Designing a minibinder for a Legionellales ester cyclase

The target is an ester cyclase from Legionellales, possibly a single domain of it: MENLSLIKKYQNFVWDQKNSGVINDFFCEEAVIYTATKQTRSISEFKKVIESWFIGFPQLKLYWDDYICDGDKVVVRWHAQGRHDGDFLGFTPTYKNIDYSGVTIYQLAKDKIVKYWAFADMAHIKAQLIK

The starting binder is: MKKLRLKLRLIRRDEDGEYIYDFELVPSEDASKEKRLKYYDLLFDLGEIFKNQYPEDDVSVTYSLTKEDDD

The two are predicted to dock like this:
């Protein structure tokens, strides 16, 4: 349950409160990070990816739907809602409301995230922005 | 006692190369039937999300279920 508590704290501080500045508290320095938009290998790159979501969707709201704790991994099914109020992935603001879903997998060691995989339905996001 | 091991392989190929994601997830020994069904449901959702994350790329999702001796 220590791993689940860490992940819930990470989710709350970084995604719920939109505070990318505290990411270093949760990730080991050499963490391997795969994001939905681009693989990154550094925490500084990951911060920029997270900030790009908050720029595009300043009122982004995530809902953490299900957790599975399995050995050294935590798997989370989630969904999100937001309004497209800023630049995002080459789209200028459309002001459309979007919703989308995803899954994130965390691998932990020594109370730090050592590997991170985020998957999101990017086709569904883009379809909503184009229409 | 034997453990059921579910391995999930996600593959995406684009002009830059091949990206492989290998996961091995083992439901806890005392997991209820309901928890095991949620586990499989989550893995199905992951596969569908992965296909839609890269809809124009060559993608594949593979599930492997194996039984292994508990040592």
């Amino acid at each position: 349950m220590e791993n689940l508590s860490l992940i819930k704290k990470y989710q709350n501080f970084v995604w719920d409160q939109k505070n990318s500045g505290v990411i270093n508290d949760f990730f080991c320095e050499e963490a391997v990070i795969y994001t939905a938009t681009k693989q990154t290998r550094s925490i500084s790159e990951f911060k920029k990816v997270i900030e790009s979501w908050f720029i595009g969707f300043p009122q982004l709201k995530l809902y953490w739907d299900d957790y599975i704790c399995d050995g050294d991994k935590v798997v989370v099914r989630w969904h999100a809602q937001g309004r497209h109020d800023g630049d995002f992935l080459g789209f200028t603001p459309t002001y459309k409301n979007i919703d989308y879903s995803g899954v994130t997998i965390y691998q932990l060691a020594k109370d730090k995230i050592v590997k991170y995989w985020a998957f999101a339905d990017m086709a569904h996001i883009k379809a909503q922005l184009i229409k | 006692m034997k453990k059921l091991r579910l391995k999930l392989r996600l593959i995406r190929r684009d002009e830059d190369g091949e990206y492989i994601y290998d996961f091995e997830l083992v439901p806890s020994e005392d997991a209820s039937k309901e928890k095991r069904l949620k586990y499989y449901d989550l893995l199905f959702d992951l596969g569908e999300i992965f296909k839609n994350q890269y809809p124009e790329d060559d993608v594949s999702v593979t599930y492997s279920l194996t039984k292994e001796d508990d040592d």

All structures and changes in binding described here come from computer prediction, not from experiment.

1. Q: What do Y39->F, I49->S and Q53->N do in the binder's first helix? A: They bring a large predicted loss, so the starting design remains the reference, the best design so far. Y39 rests on target I68, I49 covers target G102, F119 and A120, and Q53 hydrogen-bonds to the backbone of target A36 and A120. The variant cannot be placed reliably, perhaps because the smaller side chains give up surface and reach.

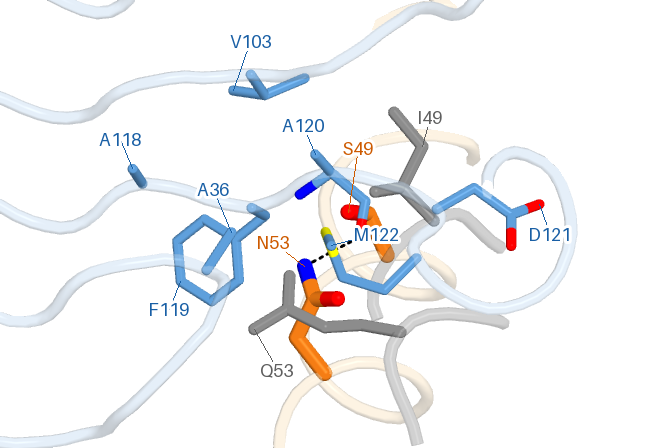
Q53->N and I49->S near target A36, F119 and A120, with old side chains gray, new ones orange and target residues blue. Only one of the repeated predictions is pictured each time, with dashes for its possible hydrogen bonds; the description keeps to bonds found in a majority of the models.

2. Q: How does the binder fare with Y39->M and, in a loop, Y54->R? A: It underperforms in silico. Methionine replaces the ring lying against target I68, while Y54 only grazes target T35 and A36. The new binding geometry is uncertain, and neither substitution can be singled out.

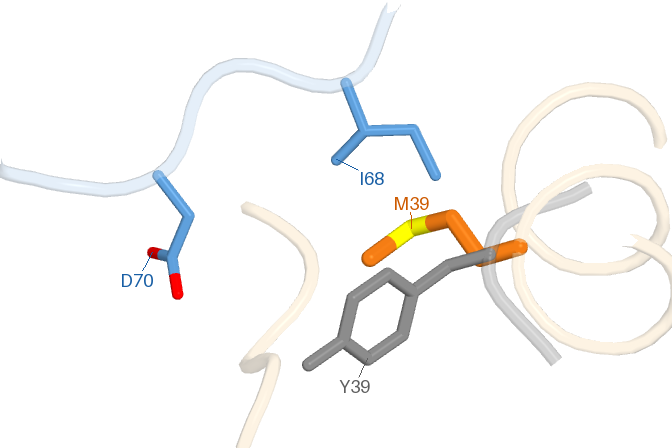
Y39->M beside target I68 and D70.

3. Q: What about Y19->S and L25->E in the binder's second strand, with D45->Y in the helix? A: The calculation disfavors them. Y19 hardly meets the target, but L25 touches target K73 and D45 forms a salt bridge with target R77. No dependable pose emerges; losing that charge pair is one plausible cause.

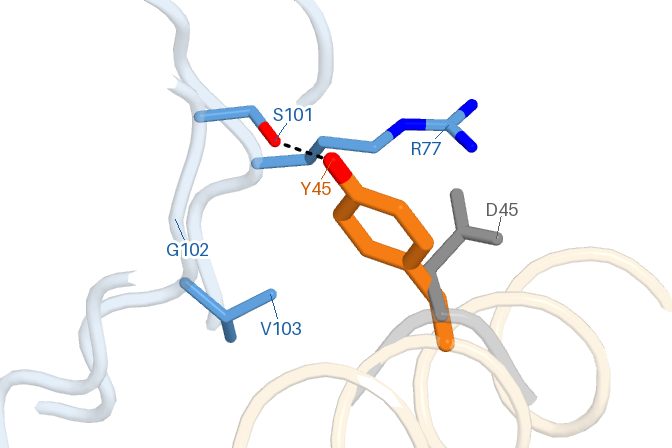
D45->Y near target R77, S101 and V103.

4. Q: What follows from I49->L and N52->F in the binder's helix? A: Binding is predicted to weaken, and the placement becomes unclear. Leucine reshapes the side chain over target G102, F119 and A120. Phenylalanine cannot supply the hydrogen bond that N52 gives target D121.

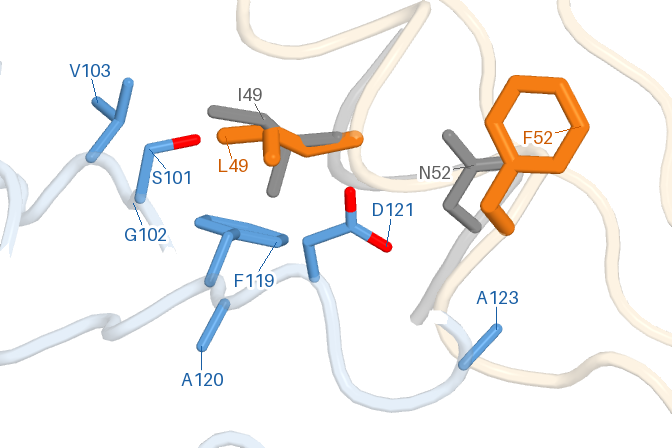
I49->L and N52->F near target F119, A120, D121 and A123.

5. Q: How do the binder's helix neighbors D41->S and L42->I perform? A: They outperform the reference in silico and are carried forward. S41 trades a salt bridge with target R77 for a hydrogen bond. I42 keeps leucine's contacts with target I68 and R77 but not V75, and binder V26 loses its backbone hydrogen bond to target D70. The contacts do not explain the gain, though one acid, binder D45, may be enough for R77.

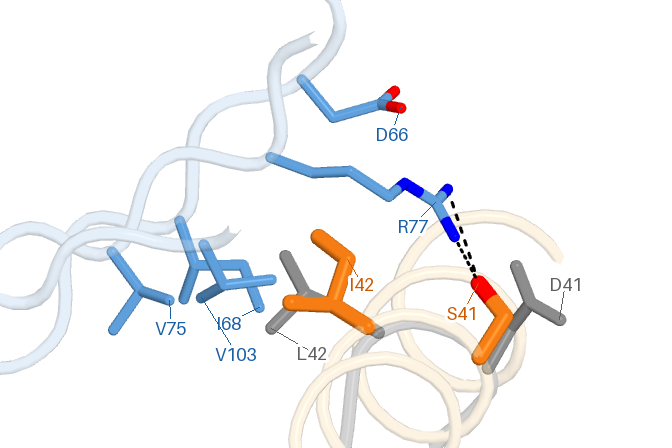
L42->I and D41->S near target I68, V75 and R77.

6. Q: What happens with V26->S in a binder loop and F50->Y in the helix? A: The pair is predicted to be advantageous and joins the reference. S26 restores the backbone hydrogen bond to target D70, perhaps because serine lets the loop settle differently. Y50 still leans on target F119, while binder Q53 loses its bond to the target's A120 backbone. Either substitution could be responsible.

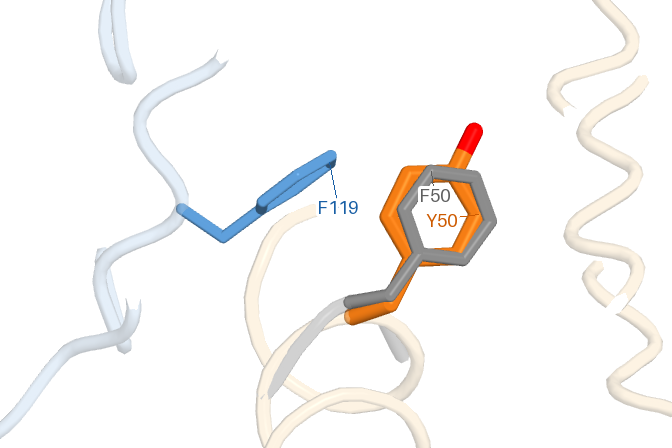
F50->Y beside target F119.

7. Q: What is the effect of Y21->F in the binder's second strand and K38->R in the helix? A: They are predicted to be tolerated, with no real change, and the reference stands. Ring 21 shifts from target Y34 and W117 to I105, W117 and F119, while binder F23 leaves W117 and F119 for K73 and V75. R38 keeps the salt bridge with target D66 and adds contacts with Y67 and I68, to no net benefit.

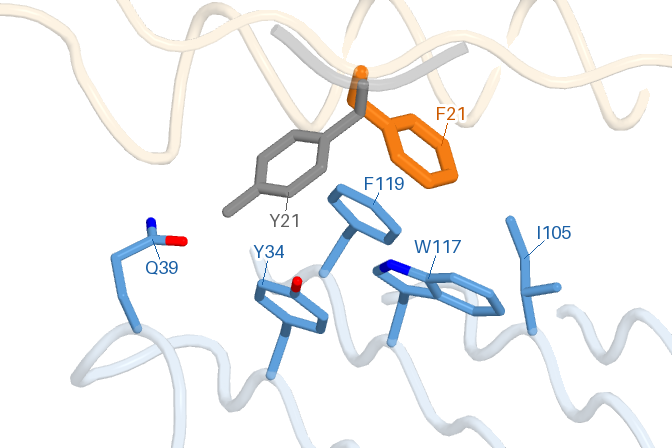
Y21->F among target Y34, I105, W117 and F119.

8. Q: How do L25->W in the binder's strand and Y39->V in its helix fare? A: They are predicted to be very damaging, leaving no trustworthy pose. In the reference, L25 lies against target D70 and V75, and Y39 touches I68 and hydrogen-bonds to D70. Tryptophan may crowd this patch, and valine cannot make that bond.

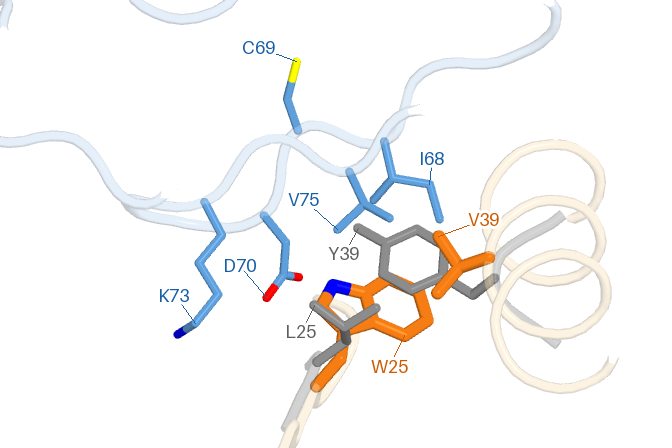
L25->W and Y39->V, laid onto the reference pose, near target I68, D70, K73 and V75.

9. Q: What comes of the binder substitutions F23->S, K38->I and L46->F? A: The calculation strongly disfavors them and finds no settled arrangement. Serine removes the strand's ring from target I105, W117 and F119, and isoleucine cannot pair with target D66. Phenylalanine may be too bulky where helix residue L46 meets target V103 and F119.

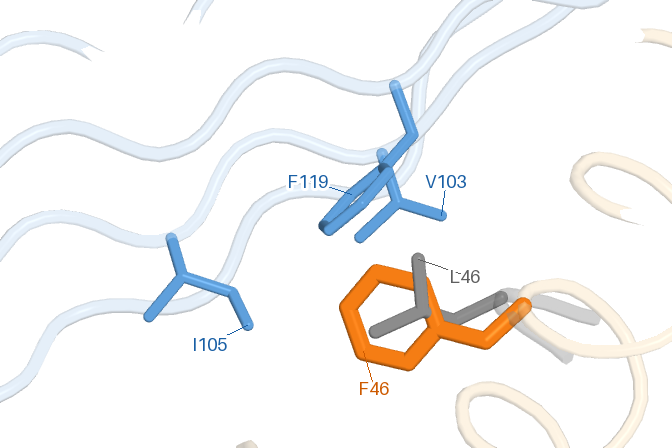
L46->F near target V103, I105 and F119.

10. Q: What if the binder takes F23->L, Y39->E and S41->G? A: A large loss is predicted. L23 touches target V75 instead of I105, W117 and F119. E39 still meets target I68 but loses the bond to D70, whose charge may repel it. G41 gives up the hydrogen bond to target R77.

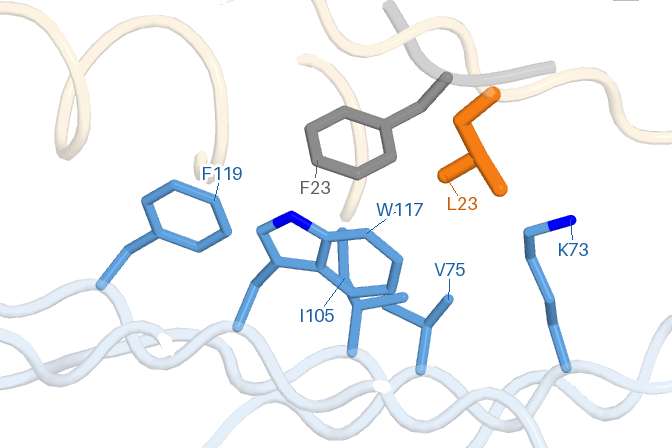
F23->L near target V75, I105, W117 and F119.

11. Q: How does K38->R do alongside E29->K in a binder loop? A: This variant underperforms in silico. R38 retains lysine's salt bridge with target D66, and position 29 has no lasting target contact either way. Binder L25 slips off target V75, but other contacts form, so the cause is unclear.

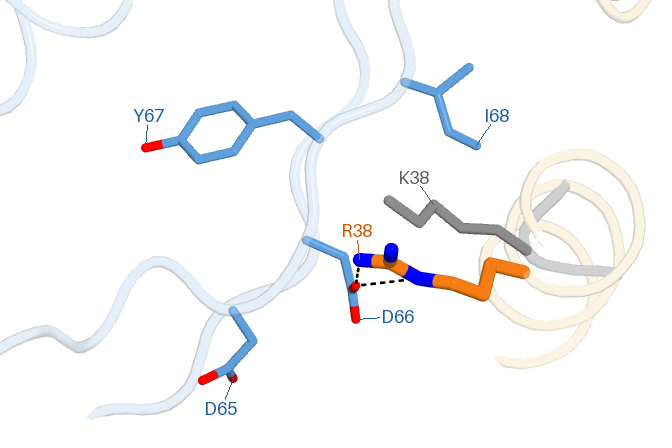
K38->R near target D66, Y67 and I68.

12. Q: And when the binder combines K38->R with P55->A, just past the helix? A: The result is a predicted loss. R38 pairs with target D66 and bonds to the Y67 backbone, but A55 lacks proline's contact with target A123, and binder Y39 loses its bond to D70. These losses may outweigh the added bond.

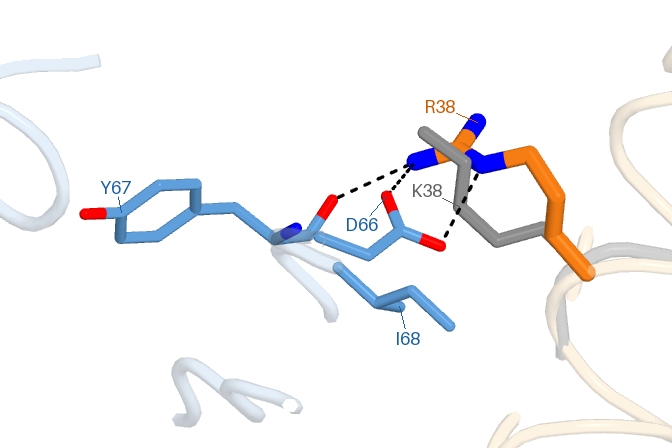
K38->R beside target D66, Y67 and I68.

13. Q: What do Y39->S and D45->W do in the binder's helix? A: They are predicted to weaken binding sharply. Serine scarcely reaches target I68 and loses D70, while tryptophan finds no stable partner. Target R77 loses both the salt bridge from binder D45 and the hydrogen bond from binder S41, which suggests that bulk cannot replace polar pairing here.

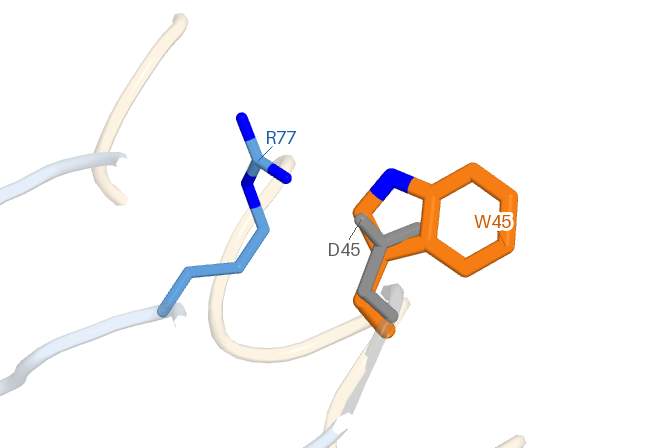
D45->W beside target R77.

14. Q: How does the binder's helix respond to L46->V and Q53->E? A: The variant underperforms badly in silico. V46 still touches target V103 and F119, but E53 loses the bond to the target's A36 backbone and contact with F119 and M122. Unlike glutamine, glutamate cannot donate to a backbone carbonyl, which may matter. Binder N52 also loses its bond to target D121.

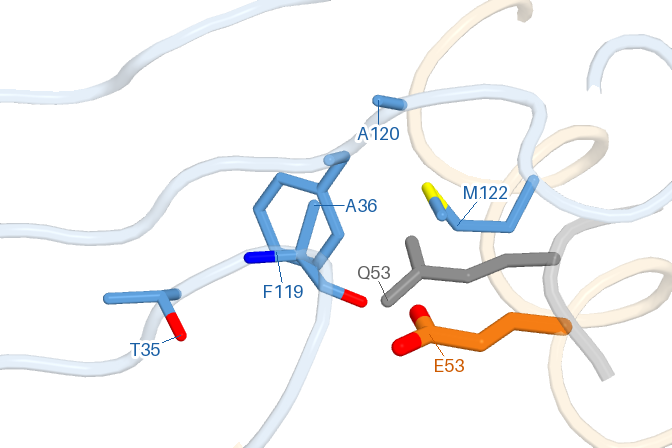
Q53->E near target A36, F119, A120 and M122.

15. Q: What about E24->Y, S26->H and P27->N, where the binder's second strand runs into a loop? A: They are predicted to be damaging. H26 preserves the backbone bond to target D70, and positions 24 and 27 are marginal before and after. Binder Y21 leaves target W117 and binder L25 leaves D70, so the strand may sit less well.

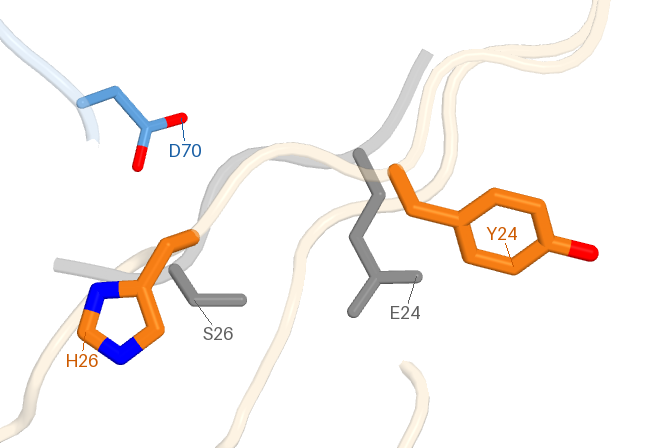
S26->H and E24->Y near target D70.

16. Q: What results from P27->A in the binder's loop and D45->E in its helix? A: The calculation heavily disfavors the pair. E45 keeps the salt bridge with target R77, A27 loses only a glancing contact with target D70, and binder Y39 lets go of D70. A longer acid or looser loop might shift the binder, but the contacts hardly account for so large a drop.

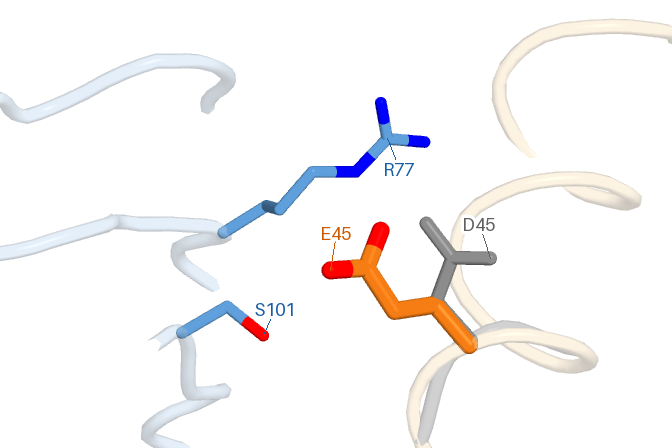
D45->E near target R77 and S101.

17. Q: How do K38->S, Y39->F and I49->S fare in the binder's helix? A: They give a large predicted loss and no reliable pose. They remove the charge that pairs with target D66, the hydroxyl that bonds to D70, and the nonpolar cover over G102, F119 and A120. Any of these could contribute.

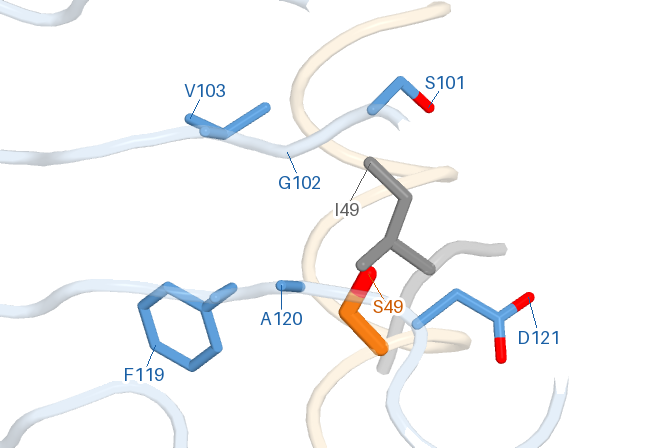
I49->S near target G102, F119 and A120.

18. Q: What happens to the binder with L25->P, K38->R and I49->L? A: Predicted binding weakens greatly, and the complex cannot be modelled with confidence. Proline may distort the strand beside target D70 and V75, while arginine keeps the charge facing D66. As in step 4, leucine may fit G102, F119 and A120 less well than isoleucine.

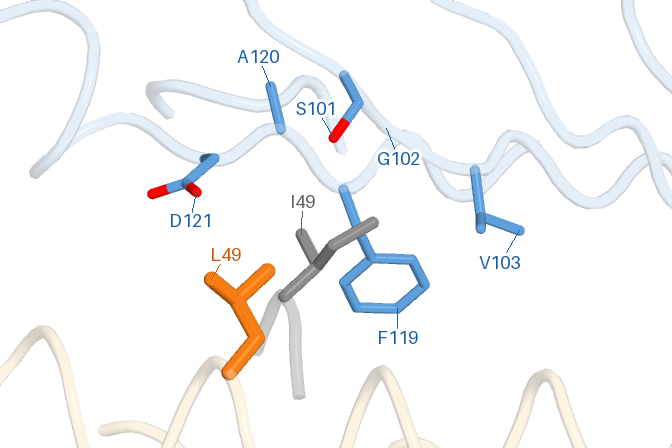
I49->L near target G102, F119 and A120.

19. Q: What does Y21->F do together with E15->K and S28->P in the binder's loops? A: The set is predicted to strengthen binding and becomes the reference. F21 again meets target I105, W117 and F119, with binder F23 moving toward K73 and V75; binder L25 trades V75 for I68. Neither loop position holds a steady target contact. The same ring shift brings no gain alongside K38->R in step 7, so F21 cannot take sole credit; loop stiffness or overall charge may contribute.

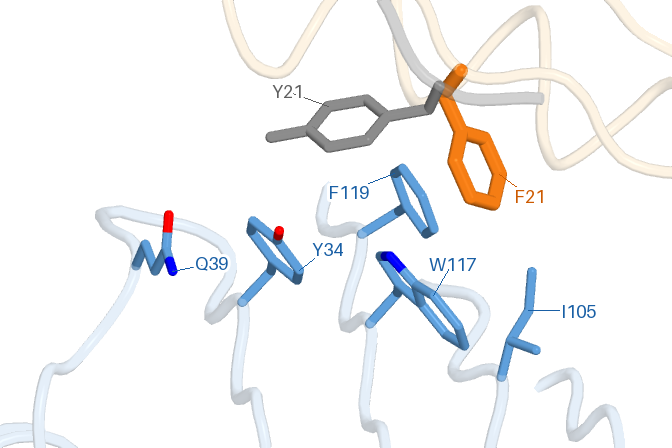
Y21->F near target Y34, I105, W117 and F119.

The best design comes from step 19 and far outperforms the start in silico, with a confidently predicted interface. It carries E15->K, Y21->F, V26->S, S28->P, D41->S, L42->I and F50->Y.

Its sequence is: MKKLRLKLRLIRRDKDGEYIFDFELSPPEDASKEKRLKYYSILFDLGEIYKNQYPEDDVSVTYSLTKEDDD

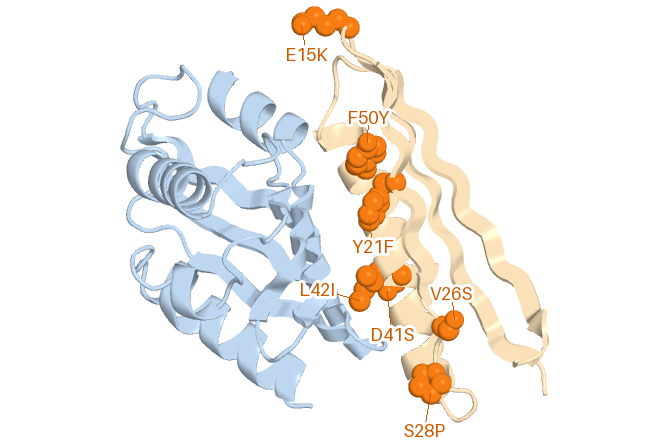
The final complex, with the target pale blue, the binder pale orange and side chains that differ from the start as orange spheres.

The predictions favor nonpolar cover across the target's sheet. Binder L10, F21, L46, I49 and Y50 surround target F119, the rings at binder positions 21 and 23 share I105, and binder L25, Y39 and I42 meet I68. Around this core they favor well-matched polar groups: binder D45 and S41 for target R77, K38 near D66, the S26 backbone for D70, N52 for D121, and Q53 for the A36 and A120 backbone. Binder P55 adds a contact with target A123.

The calculation disfavors every variant that replaces binder F23, L25, Y39, D45, L46, I49 or Q53, even conservatively. Those substitutions always come with others, so individual blame is uncertain. Still, the predictions favor keeping these side chains, and avoiding smaller residues over the nonpolar patch, bulky aromatics at 45, and new acids at 39 or 53.